Mutating a minibinder against mitochondrial single-stranded DNA-binding protein

The binder covered an exposed strand edge of mitochondrial single-stranded DNA-binding protein, together with the sheet face on one side and a short helix on the other. Its first strand paired with that edge, and its second helix lay across the sheet. All structures were predicted, and every effect on binding was a computational judgment of the modelled interface, not a measurement.

Target: MFRRPVVQVLRQFVRHESEVASSLVLERSLNRVQLLGRVGQDPVMRQVEGKNPDTIFSLATNEMWRSGENETYQMGDVSQKTTWHRISVFRPGLRDVAYQYVKKGSRIYVEGKVDYGEYTDKNNVRRQATTIIADNIIFLSDQIKEKP

Starting binder: GESESFLAAFNYRDPNGDRRYVVNYADDDDPPTEKRAATFEDLLDFLEQLAAQSDDEFADTIRRAIRVLRENQ

Modelled complex:
Amino acid sequence: MFRRPVVQVLRQFVRHESEVASSLVLERSLNRVQLLGRVGQDPVMRQVEGKNPDTIFSLATNEMWRSGENETYQMGDVSQKTTWHRISVFRPGLRDVAYQYVKKGSRIYVEGKVDYGEYTDKNNVRRQATTIIADNIIFLSDQIKEKP
Amino acid sequence: GESESFLAAFNYRDPNGDRRYVVNYADDDDPPTEKRAATFEDLLDFLEQLAAQSDDEFADTIRRAIRVLRENQ
């Protein structure tokens, strides 16, 4: 393939990426996350000027895995890792259901898409704020329907 | 694209101690609908019927919800 020097390979790669970008505009993509866990605190309704309101809460998931530090100690080195996921609900109907029924300690299944956001902190450092934007919530523990 | 549909399912005990099952949902631009079911099986039957009447994407969402409900009673 002498007709494909390094320069030609780079041009082919660039064309391929442009074609992929065009296909993503015309094709369906998949951005889907499924989480089953426990709610960490009662939900908060957030209204930021100039932005759509959302209901926000945190969801904990747990994993068990062996510690990589000590591979020679097989049975005594089981670790548990808790991950906290930020959940945002923007869709008006679901937003209100989440605000009304999500409670600290609720066992829920959440389905949605991952969203990568950025902000500049007080030290002028760019930070990433990742959220799961929910469009499906299944409550698996008993709910209290009414507020005080 | 954006998802224009949503699904929320939950249960609670009423004042008489009976478990009640509720689903709130909206398909596309329709107003949200609340459906109540007297038993868990009635809830699942409703969800199966809703999936059969929905477009493929929302039907898949509903079927995943059914699986979650069955596996985590």

Each variant was built on the template, meaning the best design so far, and compared with it. Mutations always refer to the binder.

1. Once F10→L and A65→Q were introduced, the predicted interaction weakened greatly. L10 still lay against target Y101 and F139, and Q65 against target I138, so the contacts did not explain the drop. A longer, polar glutamine may have suited the hydrophobic I138 poorly.

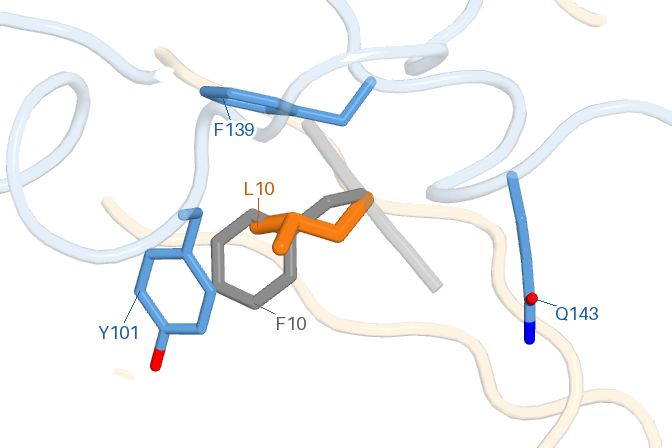
F10→L beside target Y101, F139 and Q143; in the close-ups, old side chains are gray, new ones orange and target residues blue. Dashes in these pictures mark polar contacts in a single prediction; the text goes by what most predictions agree on, which may be fewer bonds.

2. With S5→E, F6→A and N24→H installed, the binder was predicted to be inferior. Binder F6 had covered target R91, G93 and L94, but alanine no longer reached G93, which binder P32 now touched. Glycine leaves room for a ring to lie close, a fit that a methyl group probably could not replace. H24 stayed on target V97, and position 5 remained peripheral.

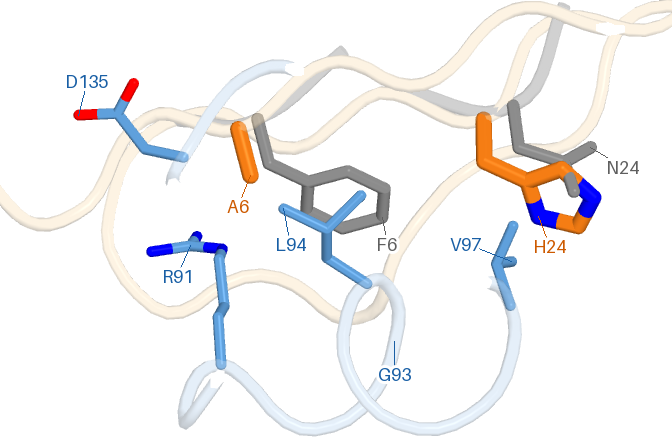
F6→A and N24→H with target R91, G93, L94, V97 and D135.

3. With L7→H and R19→Y, computed binding came out far weaker than for the template. Binder L7 had formed backbone hydrogen bonds with target D135 and I137 and rested on N136, whereas H7 only grazed the strand. Y19 lost the salt bridge to target D142. The binder shifted, and its A9 lost a backbone bond to target I137, suggesting that the strand pairing had loosened.

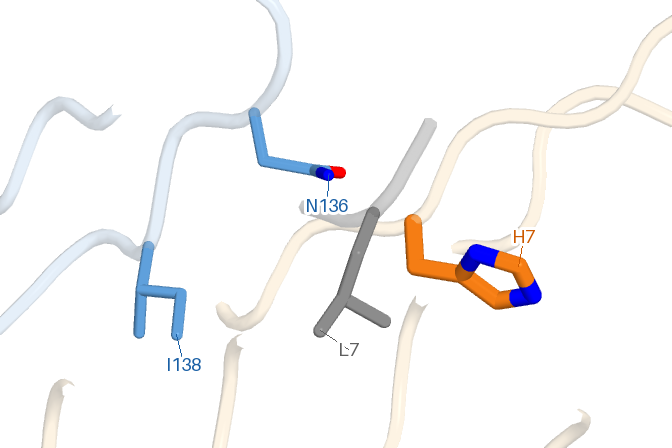
L7→H with target N136 and I138.

4. The predicted verdict on N24→E and N72→I was that binding worsened. E24 left the hydrophobic target V97 for a salt bridge with target K147. Near the end of the binder's second helix, I72 touched target L36 and L140 but could not keep asparagine's hydrogen bond to R107. The new contacts apparently did not repay what was lost.

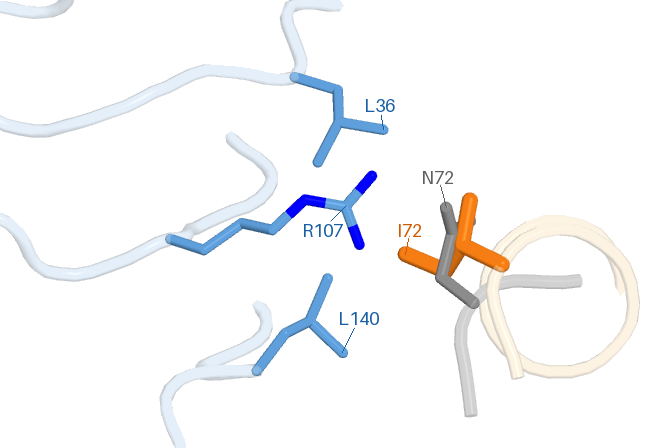
N72→I with target L36, R107 and L140.

5. Against the template, E34→D with L69→Y was modelled as weaker. Binder position 34 had no lasting target contact in either form. Binder L69 had rested on target I138, but tyrosine lay on L140 instead, and the binder moved, pulling its N72 off L140. The ring may have been too bulky between helix and sheet.

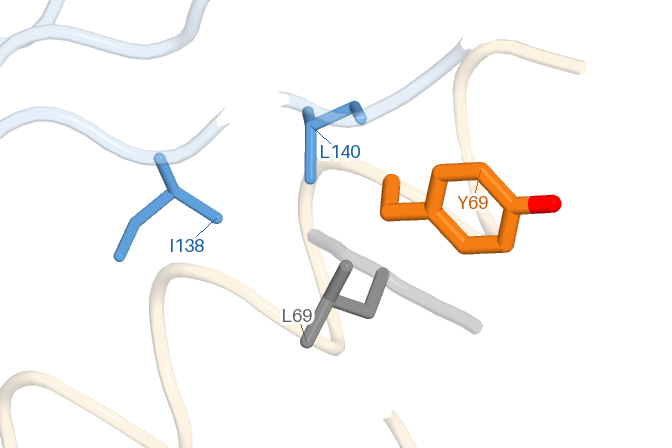
L69→Y with target I138 and L140.

6. Introducing R13→E and V68→A weakened the computed interaction. Binder R13 had paired with target D142, a salt bridge that another acid could not form. Binder V68 had spanned target Y109 and L140, while alanine reached only Y109. Either the charge reversal or the thinner hydrophobic cover could have been responsible.

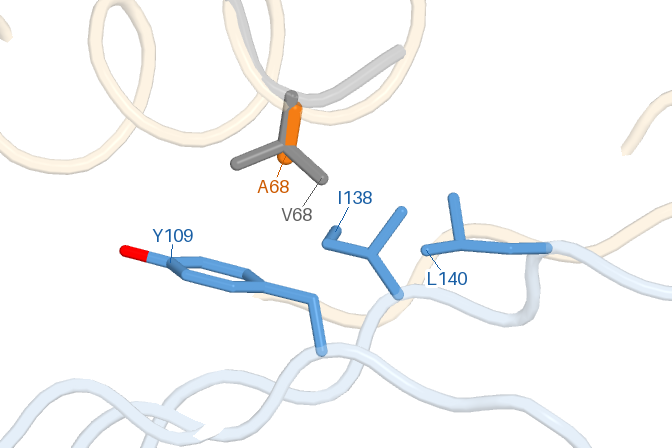
V68→A with target Y109, I138 and L140.

7. Carrying A8→F and N11→Y, the binder was expected to be inferior. F8 pressed against target L94, V97, A98, Y101 and I137, a pocket that alanine had only skimmed. Y11 lay on target L140 but lost the backbone bond to Q143. More contact did not help here, perhaps because the ring crowded the pocket or because tyrosine disturbed the end of the strand.

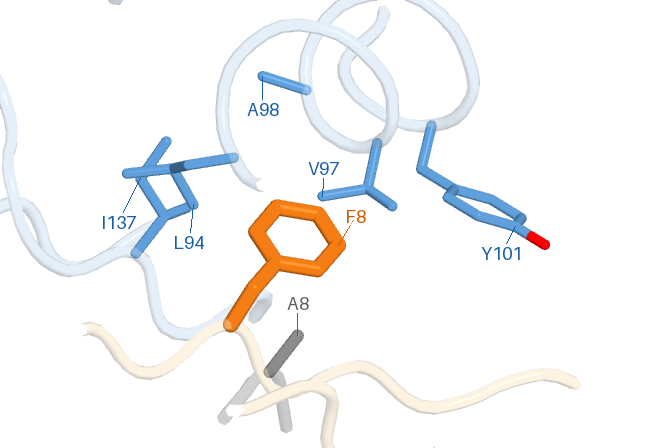
A8→F with target L94, V97, A98, Y101 and I137.

8. With F10→L and N24→F, predicted binding came out stronger than for the template. On the binder's second strand, N24 had touched only target V97, whereas phenylalanine covered Y101 too, a plausible match for this hydrophobic helix face. L10 kept its partners, target Y101 and F139. The binder shifted, bringing its Y12 onto Y101, its N11 into backbone pairing with F139 and its E4 into a salt bridge with target R91. Since F10→L also appeared in variant 1, its accompanying mutations probably made the difference. This variant became the template.

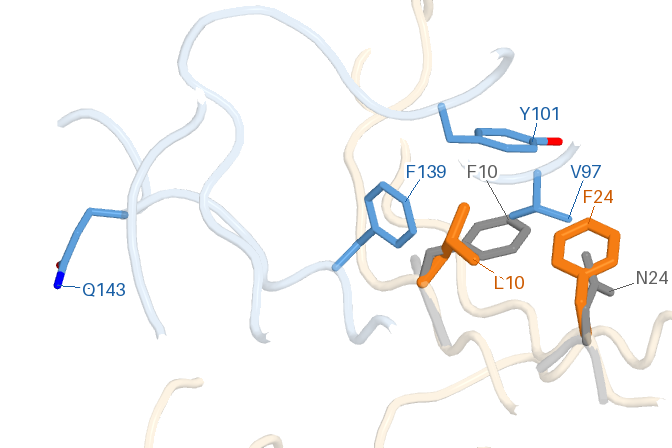
F10→L and N24→F with target V97, Y101, F139 and Q143.

9. For S3→A, D28→E and N72→S, the computed verdict was worse binding. Binder A3 gained a backbone hydrogen bond to target R91, but E28 lost one, and the salt bridge from binder E4 disappeared. S72 stayed on target L140 yet seemed too short to bond with R107. As in variant 4, losing that bond accompanied a decline, though never in isolation.

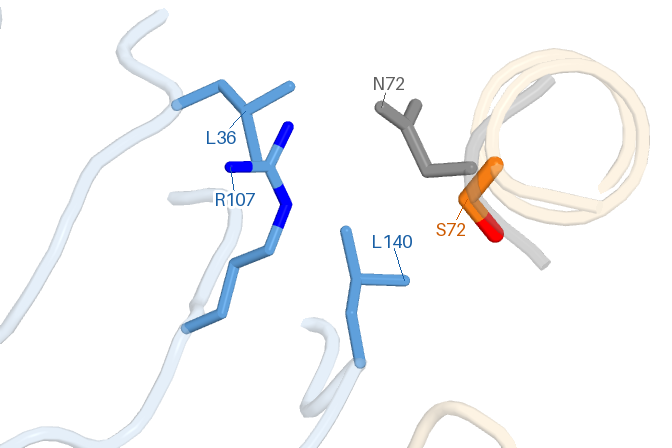
N72→S with target L36, R107 and L140.

10. Set against the template, E4→D with A9→M was predicted to be about equivalent. The shorter D4 kept its backbone bond to target R91 but lost the salt bridge. M9 preserved the pairing with target I137 and F139 and added side-chain contact with I138, as the binder shifted. Gain and loss may have cancelled, and the template stayed unchanged.

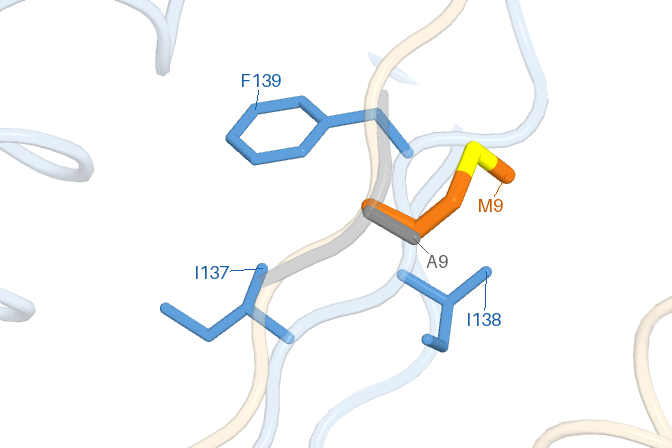
A9→M with target I137, I138 and F139.

11. Once S5→V, F6→V and F24→L were in place, the modelled interaction weakened sharply. V6 lost target G93, while L24 kept target V97 but lost Y101, as did binder Y12. Position 5 remained marginal. Both aromatic replacements were still hydrophobic, which suggested that the target helix called for a ring's breadth as well.

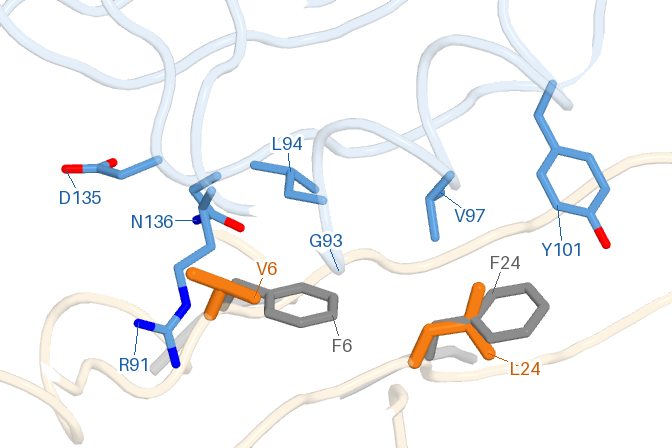
F6→V and F24→L with target R91, G93, L94, V97, Y101, D135 and N136.

12. With E2→D and R19→S installed, the binder was predicted to be roughly equivalent. Binder position 2 had no lasting target contact, and in this template R19 only brushed target S141 and D142, so serine gave up little. Binder E4 and Y12 also lost their contacts with target R91 and Y101, suggesting that these were dispensable. Neither mutation was kept.

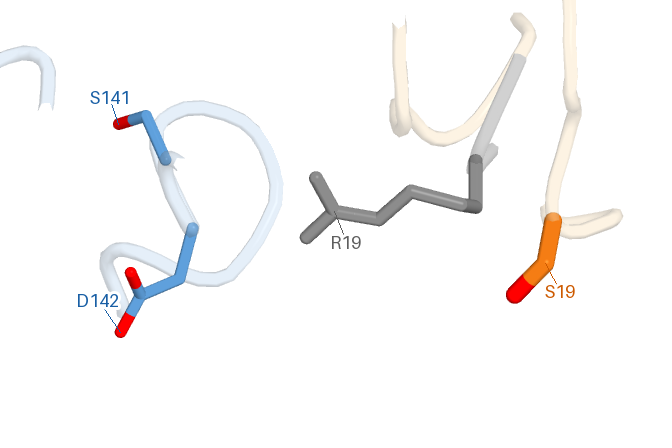
R19→S with target S141 and D142.

13. With F6→Y and F58→Y, computed binding came out about equal to the template's. Y6 covered target R91, G93 and L94 just as phenylalanine had, consistent with the ring mattering more than an added hydroxyl. Binder position 58 lost only a glancing contact with target N136. The template was retained.

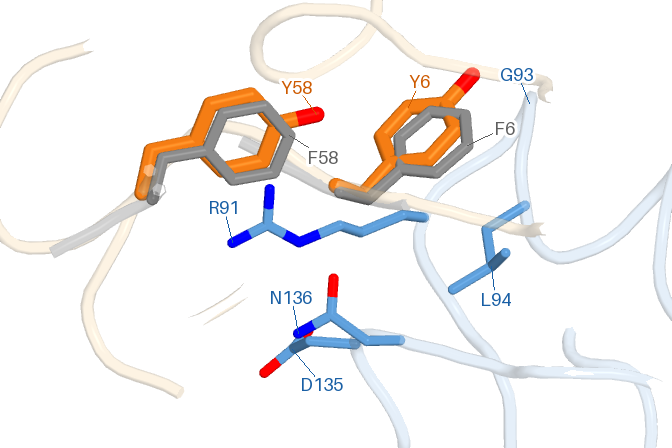
F6→Y and F58→Y with target R91, G93, L94, D135 and N136.

14. The predicted verdict on F6→V and F24→A was much worse binding. Valine again missed target G93, and A24 lost target Y101 and scarcely reached V97. This echoed variant 11, although removing both rings together left their separate shares unknown.

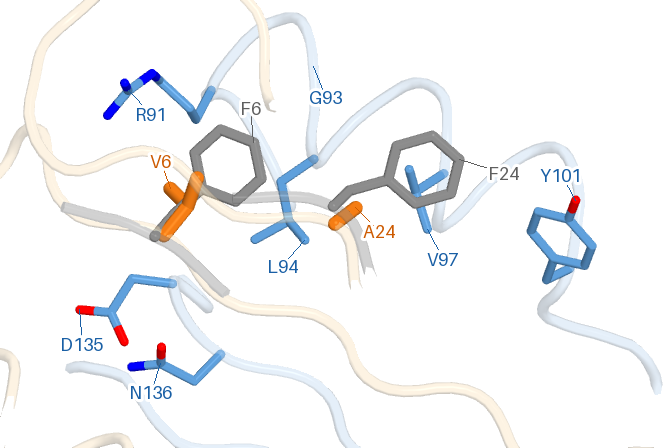
F6→V and F24→A with target R91, G93, L94, V97, Y101, D135 and N136.

15. Compared with the template, L7→G with T61→Y was computed to be weaker. Binder L7 had hydrogen-bonded through its backbone to target N136 and I137, and G7 lost those bonds. Glycine's flexibility makes it a poor strand former, which could explain why a side-chain change undid backbone contacts. Y61 rested on target N136, as threonine had.

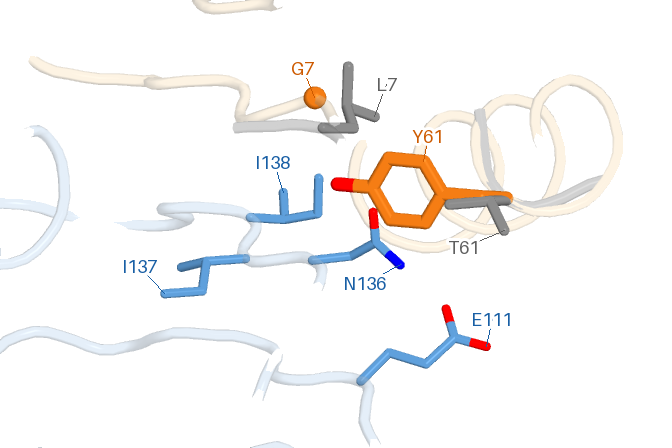
L7→G and T61→Y with target E111, N136, I137 and I138.

16. Introducing S3→G and A9→I strengthened the predicted interaction. Binder position 3 stayed clear of the target. I9 kept the backbone bonds to target I137 and F139 and added packing on I138, which binder V68 now also touched. Binder R13 regained its salt bridge with target D142, while E4 lost its own with R91. Methionine had also reached I138 without a net gain, so isoleucine's branched, strand-favoring shape may have helped, though the accompanying mutations differed. This variant became the template.

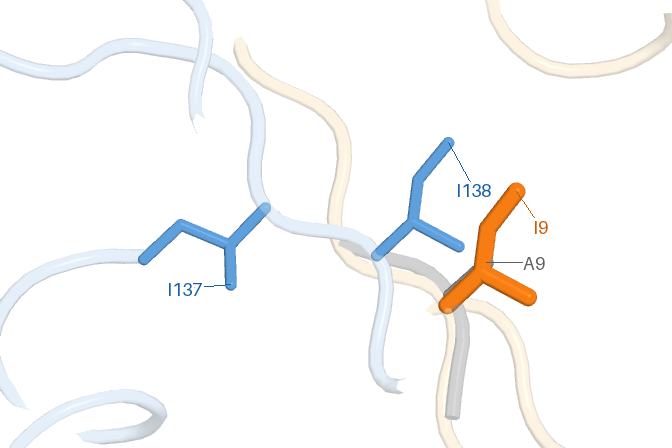
A9→I with target I137 and I138.

17. With Y12→F and R64→F installed, the binder was modelled as inferior. Binder R64 had formed a salt bridge with target E111, despite lying near the positive target R32. Phenylalanine exchanged this for packing on target Q34 and Y109, probably a poor trade beside charged residues. F12 also moved from target K147 and P148 to Q143.

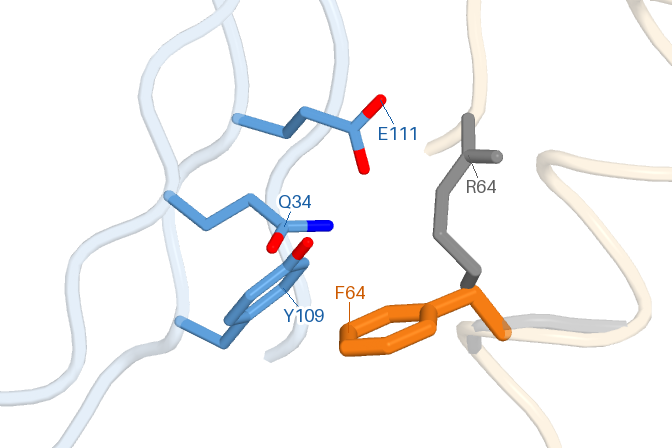
R64→F with target Q34, Y109 and E111, the old binder overlaid on the new pose.

18. With F6→W, L7→F and Y12→D, predicted binding came out stronger than for the template. W6 laid a larger ring over target R91, G93 and L94. F7 kept the packing on target N136 and backbone pairing with I137, and exchanged a bond to D135 for one to N136. D12 let go of target K147 and P148. As the binder shifted, its A8 met target V97 and its N11 paired with the backbone of F139 and S141, while its R13 and R19 lost their salt bridges to D142. Broader cover and extended pairing may have outweighed those losses, but no mutation could be credited alone. This variant became the template.

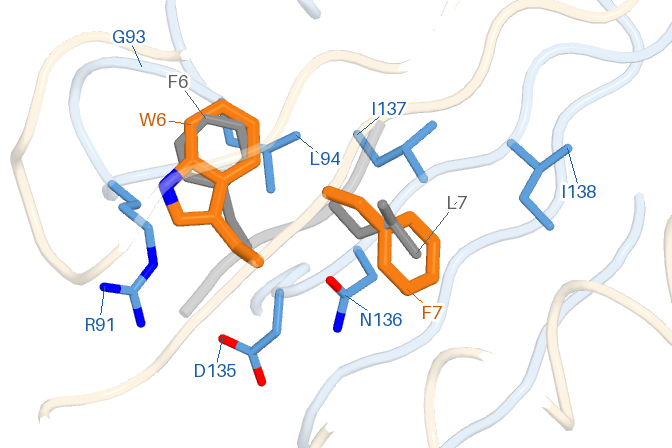
F6→W and L7→F with target R91, G93, L94, D135, N136, I137 and I138.

19. For F7→I and R64→P, the computed verdict was worse binding. I7 kept phenylalanine's contacts with target N136 and I137, casting more suspicion on proline, which lost the salt bridge to target E111 and tends to disrupt helices. Binder A8 left target V97, and binder N11 lost its bond to S141. Salt bridges gained with target D142 and R91 evidently did not compensate.

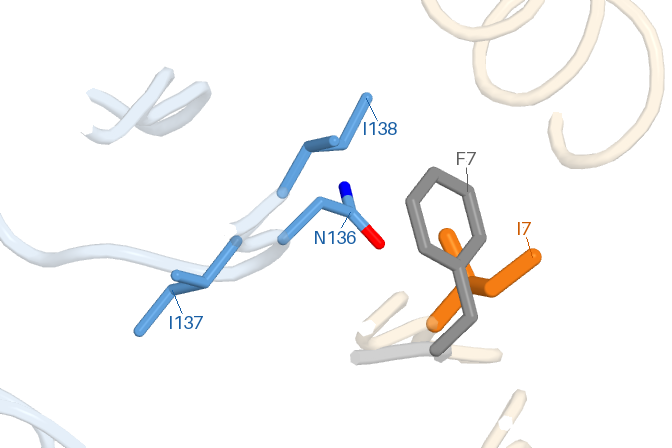
F7→I with target N136, I137 and I138.

Variant 18 was the best design overall, with a confidently modelled interface and far better predicted binding than the start. It carried S3→G, F6→W, L7→F, A9→I, F10→L, Y12→D and N24→F.

Final binder: GEGESWFAILNDRDPNGDRRYVVFYADDDDPPTEKRAATFEDLLDFLEQLAAQSDDEFADTIRRAIRVLRENQ

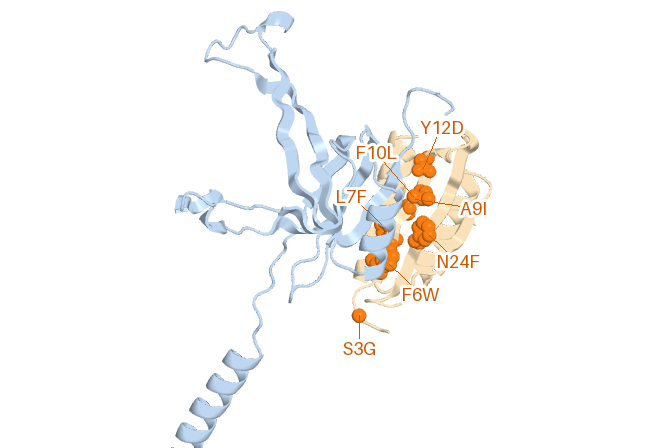
The final complex, with the target pale blue, the binder pale orange and side chains differing from the start as orange spheres.

The predictions favored a binder strand paired with the target edge from N136 to S141, with a sizeable hydrophobic residue at binder position 7, isoleucine at 9 against target I138, and asparagine retained at 11. Over the target helix, they favored aromatic rings at binder position 6, on R91, G93 and L94, and at 24, on V97 and Y101, with alanine at 8 and leucine at 10 alongside. From the binder's second helix, they favored medium aliphatic side chains at 68 and 69 around target Y109 and I138, arginine at 64 for target E111, and asparagine at 72 for target R107.

Because mutations always came in groups, these preferences remained inferences. The changes to avoid appeared to be removing the rings at 6 and 24, placing glycine or histidine at 7, adding bulk at 8, 65 or 69, and giving up the polar contacts at 64 and 72. Salt bridges to target D142 and R91 looked expendable, since the best design had none with either.